# Mutating a helical minibinder against MolC

A loop tyrosine, two residues along from a phenylalanine, marks this site on MolC, the molybdate import ATP-binding protein from Pseudomonadota. All structures and binding effects here were computed rather than measured.

Target sequence: MNKALSVENLGFYYQAENFLFQQLNFDLNKGDILAVLGQNGCGKSTLLDLLLGIHRPIQGKIEVYQSIGFVPQFFSSPFAYSVLDIVLMGRSTHINTFAKPKSHDYQVAMQALDYLNLTHLAKREFTSLSGGQRQLILIARAIASECKLILLDEPTSALDLANQDIVLSLLIDLAQSQNMTVVFTTHQPNQVVAIANKTLLLNKQNFKFGETRNILTSENLTALFHLPMFEQQAQYKESFFTHFVPLYKTLLK

Starting binder: DLEKILKERFKKLEKLEKFYSKKEKKMIEKLHEEALKNPVLRKSFFEQFQILFFHFLDKAEKEEESQ

Folding the sequences together gives this model.
């Protein structure tokens, strides 16, 4: 079976019959990278919560065929956890209620850090890290869960461009080298161009799903953002790629 | 379901109260209150509690061994 997840006729609301989603349909194959693209407040985080089982569908069904790991947009804690503590949190489903982590759990956590070349940070206090480093540690936590389907909520939104590139490169590597299925939310269409083969556009109850090349168009992005989005073909040396330019009104005078 | 597990683990952590400071006690209580208010935070709270539970359980076991 090649499916990673299936969402059929999904309906959901927080307040009776004020649907956030209705008749939402999409599926992913193992190894896909799905970008969930939409503006803030359109239901991106709610969709991830539904996939995680935190909320139950009102209508339709969700079937998940791979173990899920989750990377939240924000992580805060009143305690000064070490980096290793944070990564060990990913082992929670592998540890009995009143048991301690075993040596294997520590090995998996350190292997996740090693994969990211971050083992030297293991004893550092998590809050002492840069934002980019913290983001990578939260991804390491998901890797330590040994998930095959990783969900990321706005994984680049608080990062400078260099750290955005590091995270995007990591997501490609998880899919290509680690045979993981990746779902990430974003409001930046050019990040979708960079890494996603599948795109789900969320615009209130209106959605479009399919191959990124077919979904990510000037027409669709203009409708989503309420701003003309000019599709440009760019070249840098031997690389050719699509880039979307927001046409702010001041540019058009 | 997760709410039931969180309540059970919070009760177990209360039994270890003698091993944490007043500051830690206030922080644990605040985490519990926030988890009850926000379903999204319940998963994060569960994971954080598990690491805290391990730390305080290990501390209790080491003190018993030294007696």
């Amino acid at each position: 079976m090649n499916k990673a997840l299936s969402v059929e006729n999904l309906g959901f609301y927080y307040q009776a019959e004020n649907f956030l989603f209705q008749q939402l349909n999409f599926d992913l194959n193992k190894g896909d990278i799905l970008a969930v693209l939409g503006q803030n407040g359109c239901g991106k985080s709610t969709l991830l919560d539904l996939l995680l089982g935190i909320h139950r569908p009102i209508q339709g069904k969700i079937e998940v065929y791979q173990s899920i790991g989750f990377v939240p947009q924000f992580f805060s804690s009143p305690f000064a956890y070490s980096v290793l503590d944070i990564v060990l949190m990913g082992r929670s489903t592998h540890i009995n209620t009143f048991a301690k982590p075993k040596s294997h759990d520590y090995q998996v956590a350190m292997q996740a850090l090693d994969y990211l070349n971050l083992t030297h940070l293991a004893k550092r206090e998590f809050t002492s890290l840069s934002g980019g480093q913290r983001q990578l540690i939260l991804i390491a936590r998901a890797i330590a869960s040994e998930c095959k389907l990783i969900l990321l909520d706005e994984p680049t939104s608080a990062l400078d461009l260099a750290n955005q590139d590091i995270v995007l490169s990591l997501l490609i590597d998880l899919a290509q080298s680690q045979n993981m299925t990746v779902v990430f939310t974003t409001h930046q269409p050019n990040q979708v161009v960079a890494i996603a083969n599948k795109t789900l556009l969320l615009n209130k109850q209106n959605f479009k799903f399919g191959e990124t090349r077919n979904i990510l168009t000037s027409e669709n992005l203009t409708a989503l953002f309420h701003l003309p989005m000019f599709e440009q073909q760019a070249q840098y040396k031997e690389s050719f790629f699509t880039h979307f330019v927001p046409l702010y009104k001041t540019l058009l005078k | 379901d997760l709410e039931k597990i969180l309540k059970e683990r919070f009760k177990k952590l209360e039994k270890l109260e003698k091993f944490y400071s007043k500051k830690e006690k206030k922080m644990i209580e605040k985490l519990h209150e926030e988890a009850l208010k926000n379903p999204v935070l319940r998963k994060s709270f569960f994971e954080q509690f598990q690491i805290l539970f391990f730390h305080f359980l290990d501390k209790a076991e080491k003190e018993e061994e030294s007696q």

Helix 3 of the 67-residue binder laid Q48, I51 and L52 against that tyrosine, target Y81. Helix 2 covered target P78 and F79, and helix 1 reached target T97 and F98. Each candidate was made from, and compared with, the incumbent, meaning the best binder so far.

## Candidate 1: F46I

Once F46I was in the sequence, predicted affinity was higher, and the mutation was kept. Neither side chain at this helix 3 position held a steady target contact, so the effect was probably indirect. Elsewhere, binder R9 gained a hydrogen bond to target T97 and packing against F98.

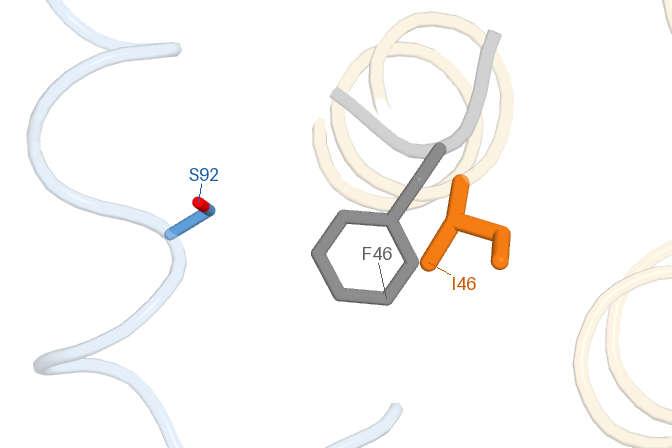
F46I near target S92, with the old side chain gray, the new one orange and target residues blue. In every panel, a dashed line is a polar contact in that particular model; the description keeps to bonds found in a majority of the models.

## Candidate 2: R9L+Q48N

R9L+Q48N greatly weakened predicted binding, and the incumbent stayed. Binder R9 had hydrogen-bonded to target T97, and binder Q48 to target S77 and Y81. Leucine cannot make such side-chain bonds, and asparagine has less reach, but the candidate could not be placed reliably, leaving the cause open.

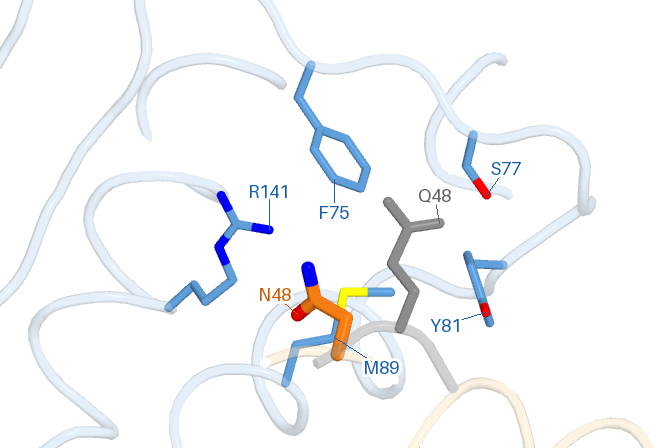
Q48N among target F75, S77, Y81 and M89.

## Candidate 3: L52F

The L52F change seemed to hurt modelled binding and was dropped. The leucine had rested against target F79 and Y81. A rigid ring may have fitted poorly among this binder's surrounding side chains, though no dependable complex emerged to show it.

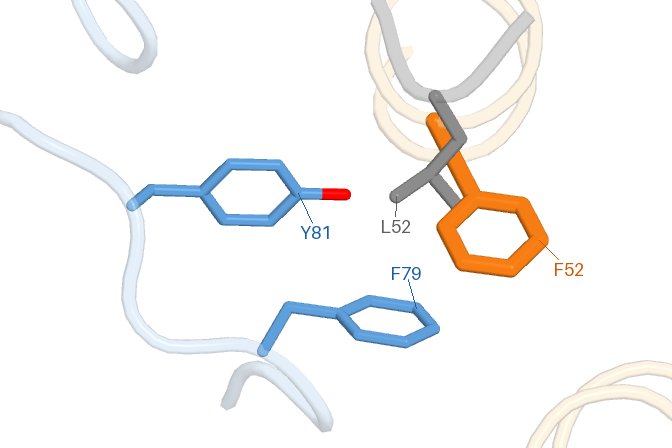
L52F beside target F79 and Y81.

## Candidate 4: E14M+E24D+V40K+F49M

The predicted effect of E14M+E24D+V40K+F49M was favorable, and all four were carried forward. Binder V40 had touched target I54, whereas the longer, positive lysine formed a salt bridge with target D49. Binder D24 settled against target F79, which E24 had only grazed. Positions 14 and 49 had no steady contact before or after. The salt bridge was a plausible contributor, but was not tested alone.

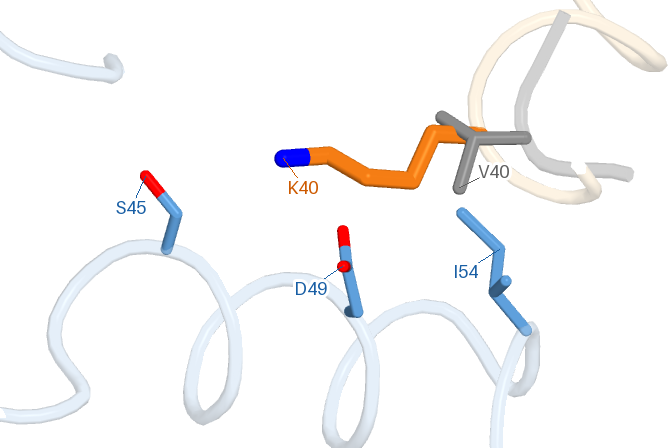
V40K with target S45, D49 and I54.

## Candidate 5: S44V+E61M

Taken together, S44V+E61M appeared to disfavor predicted binding strongly, and both were discarded. Binder S44 had only brushed target F75, while binder E61 had formed a salt bridge with target K100. Methionine cannot replace that charge, but without a trustworthy pose or separate tests, neither mutation could be blamed.

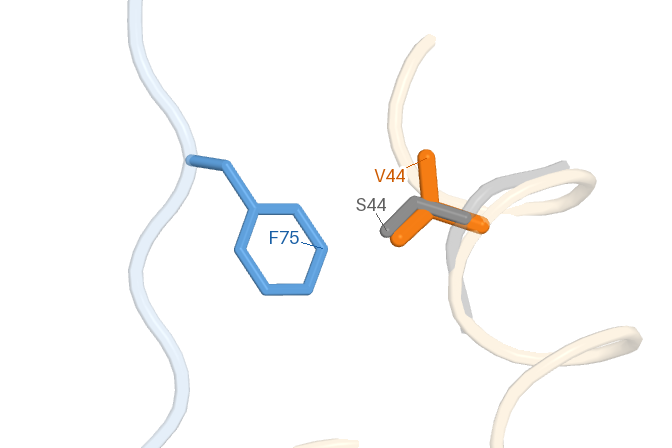
S44V next to target F75.

## Candidate 6: R9L

For R9L, the computed change in binding was an increase, making this the incumbent. Leucine gave up the hydrogen bond to target T97 but stayed against F98, a suitable aromatic partner for a nonpolar side chain. Binder E47 also gained a hydrogen bond to target S92. In hindsight, Q48N was the likelier problem in candidate 2.

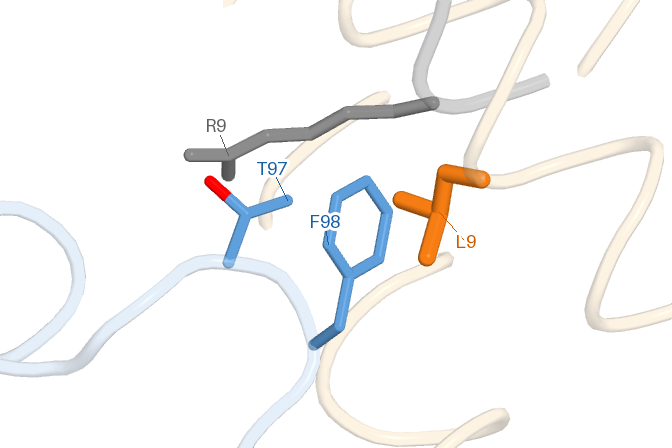
R9L beside target T97 and F98.

## Candidate 7: E47L+F54L

With E47L+F54L in place, expected affinity was far lower, so the incumbent held. Binder E47 had contacted target M89 and bonded to S92, while binder F54 had lain against target K100 and P101. Losing the carboxylate, the ring or both may have mattered; the new complex was too uncertain to interpret.

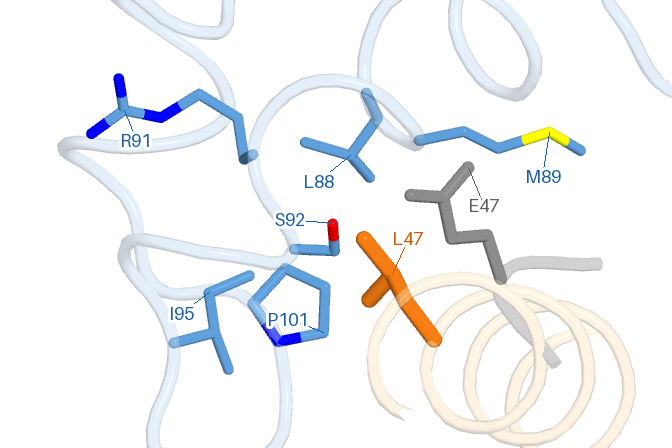
E47L amid target L88, M89, S92 and I95.

## Candidate 8: L9M+F54Y

L9M+F54Y left predicted binding about as it was and was not adopted. Methionine covered target F98 as leucine had. Tyrosine preserved the ring's contacts with target K100 and P101 and added a hydrogen bond to Y106. Binder E47 meanwhile lost hold of target S92, perhaps offsetting that gain.

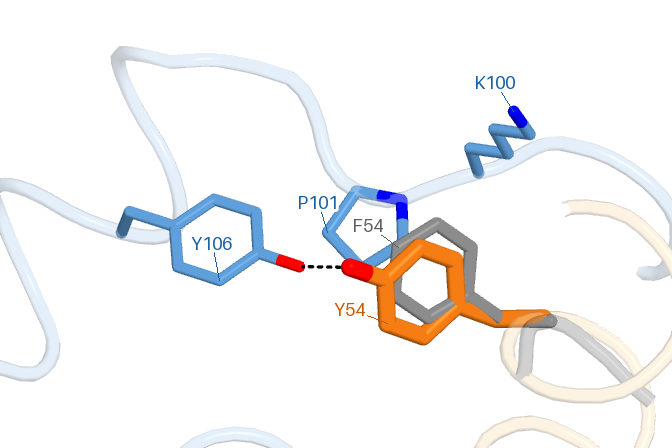
F54Y with target K100, P101 and Y106.

## Candidate 9: Q48E

The Q48E change seemed to do little to computed binding, and glutamine stayed. Glutamate lost contact with target F75 but still hydrogen-bonded to S77 and Y81 and touched M89. This suggested that length and hydrogen bonding mattered more here than charge.

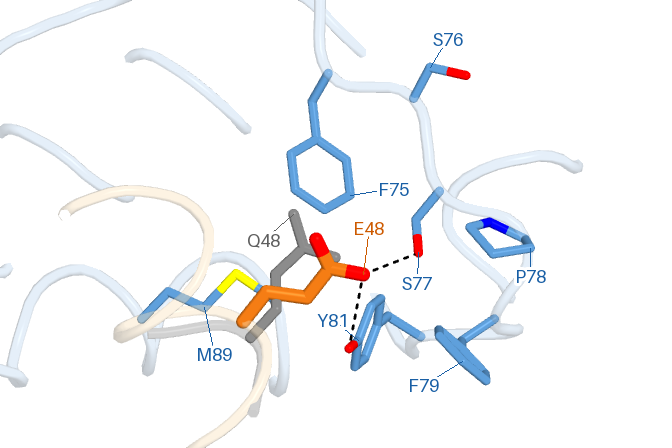
Q48E among target F75, S77, Y81 and M89.

## Candidate 10: D24F+L57W

The modelled effect of D24F+L57W was roughly null, and neither was kept. Binder F24 made fuller contact with target F79 than aspartate had, and W57 reached target A99 as well as leucine's partner, K100. Extra aromatic bulk at these two positions brought no evident net benefit.

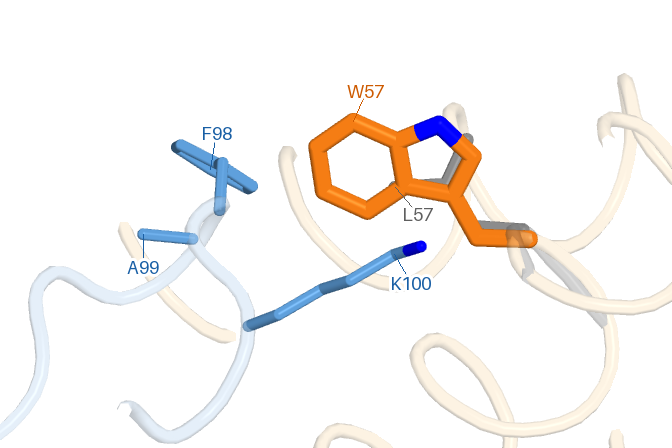
L57W beside target F98, A99 and K100.

## Candidate 11: I5L+E47D+Q48I+L52Q

As a group, I5L+E47D+Q48I+L52Q appeared to disfavor predicted binding and was rejected. Binder L5 packed more fully against target T97, D47 retained the bond to target S92, and Q52 added one to target Y81. Binder I48 still lay along the loop but lost the hydrogen bond to target S77. That loss, or placing polar Q52 against aromatic rings, may have outweighed the gains.

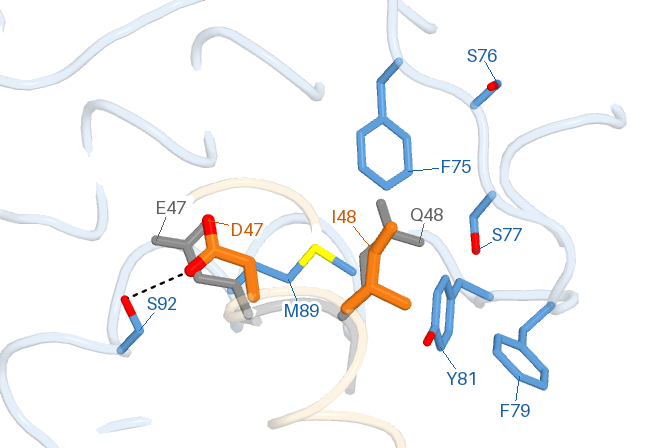
Q48I and E47D with target F75, S77, Y81, M89 and S92.

## Candidate 12: M27N+Q50E

For M27N+Q50E, the computed change in binding was essentially none, and the incumbent remained. Asparagine touched target P78 and F79 as methionine had, suggesting tolerance for polarity. Binder position 50 traded a hydrogen bond to the backbone of target T97 for one to S92.

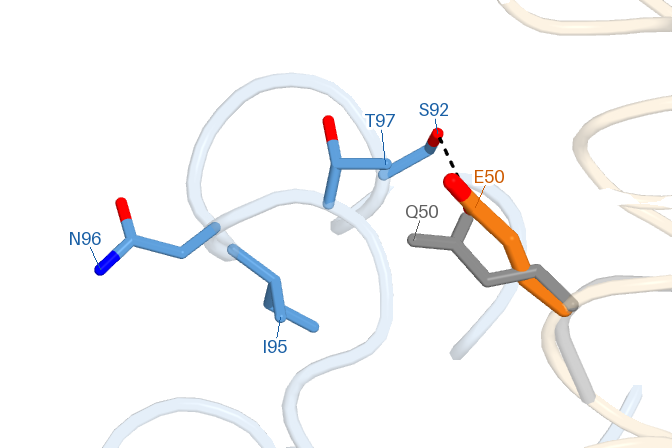
Q50E near target S92, I95, N96 and T97.

## Candidate 13: E47F

Once E47F was introduced, predicted affinity was much lower, and glutamate was retained. The ring touched target S92 but lost the hydrogen bond to it and the contact with M89. Binder K40 also stopped packing against target D49. A bulky nonpolar group probably sat poorly here.

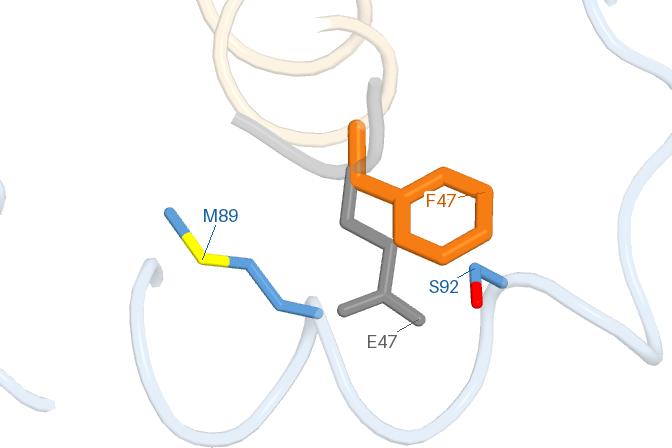
E47F beside target M89 and S92.

## Candidate 14: M27I+L52F

M27I+L52F strengthened modelled binding, and both were kept. Binder I27 preserved contact with target P78 and F79, while F52 left target Y81 but stayed on F79. Binder M49 also reached F79, and the hydrogen bond to target S92 passed from binder E47 to Q50. Because L52F alone had fared worse, its effect apparently depended on context, whether I27 or the mutations adopted in between.

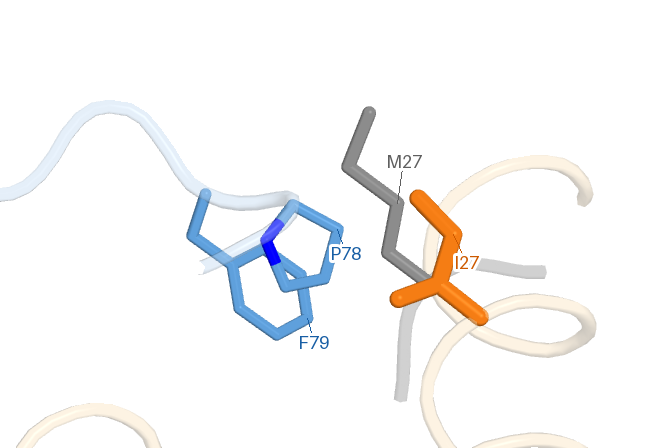
M27I against target P78 and F79.

## Candidate 15: K40Y

The K40Y change seemed to hurt predicted binding badly and was discarded. Tyrosine kept contact with target I54 and hydrogen-bonded to target H55, but forfeited the salt bridge to target D49. The new bond was apparently a poor substitute for paired charges.

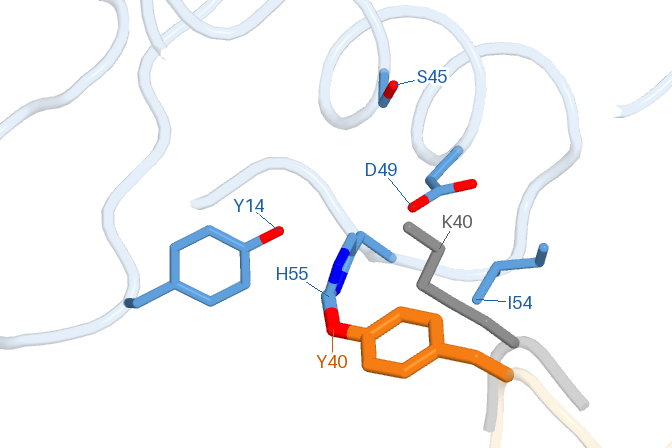
K40Y with target D49, I54 and H55.

## Candidate 16: L9I+I27E

The predicted effect of L9I+I27E was favorable, and it became the incumbent. Binder I9 touched target T97 in addition to F98. Binder E27 lay against target P78 and F79 as isoleucine had, presumably through its methylene groups. These small contact changes did not clearly explain the gain.

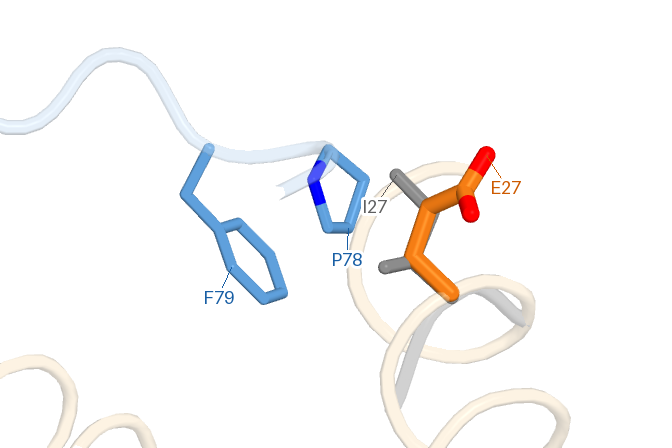
I27E against target P78 and F79.

## The resulting design

Candidate 16 was the best overall, predicted to bind far better than the start. It carried R9I+E14M+E24D+M27E+V40K+F46I+F49M+L52F.

Final binder: DLEKILKEIFKKLMKLEKFYSKKDKKEIEKLHEEALKNPKLRKSFIEQMQIFFFHFLDKAEKEEESQ

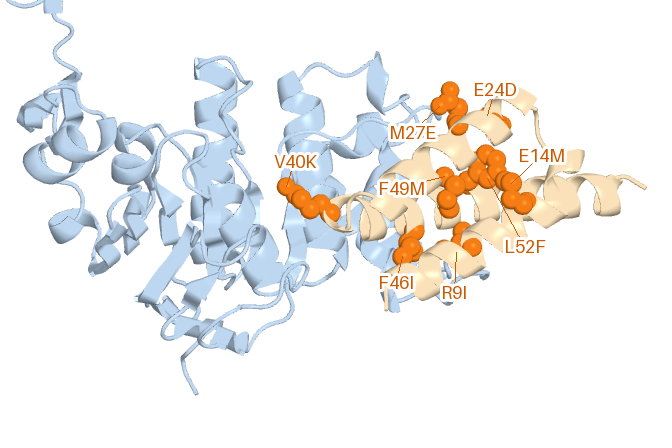
The final complex, with the target pale blue, the binder pale orange and side chains that differ from the start as orange spheres.

## What MolC wants from a binder

The predictions favored an interface carried by helix 3, with well-placed polar groups: K40 opposite target D49, glutamate at 47 near target M89 and S92, and glutamine or glutamate at 48 to reach target S77. Binder D58 and E61 paired with target K100, and I51 nestled among target Y81, L88 and M89, although none of these three was tested alone.

Around these, the favored designs covered the target's loops. They had an aromatic ring at binder position 54 against target K100 and P101, a nonpolar residue at 9 on target F98, and leucine or, in a suitable background, phenylalanine at 52 on target F79. Position 27 accepted varied chemistry.

The predictions argued most clearly against the aromatic substitutions K40Y and E47F. With less certainty, because the mutations came in groups, they also discouraged shortening position 48 or making it nonpolar, removing the ring at 54, and neutralizing 61.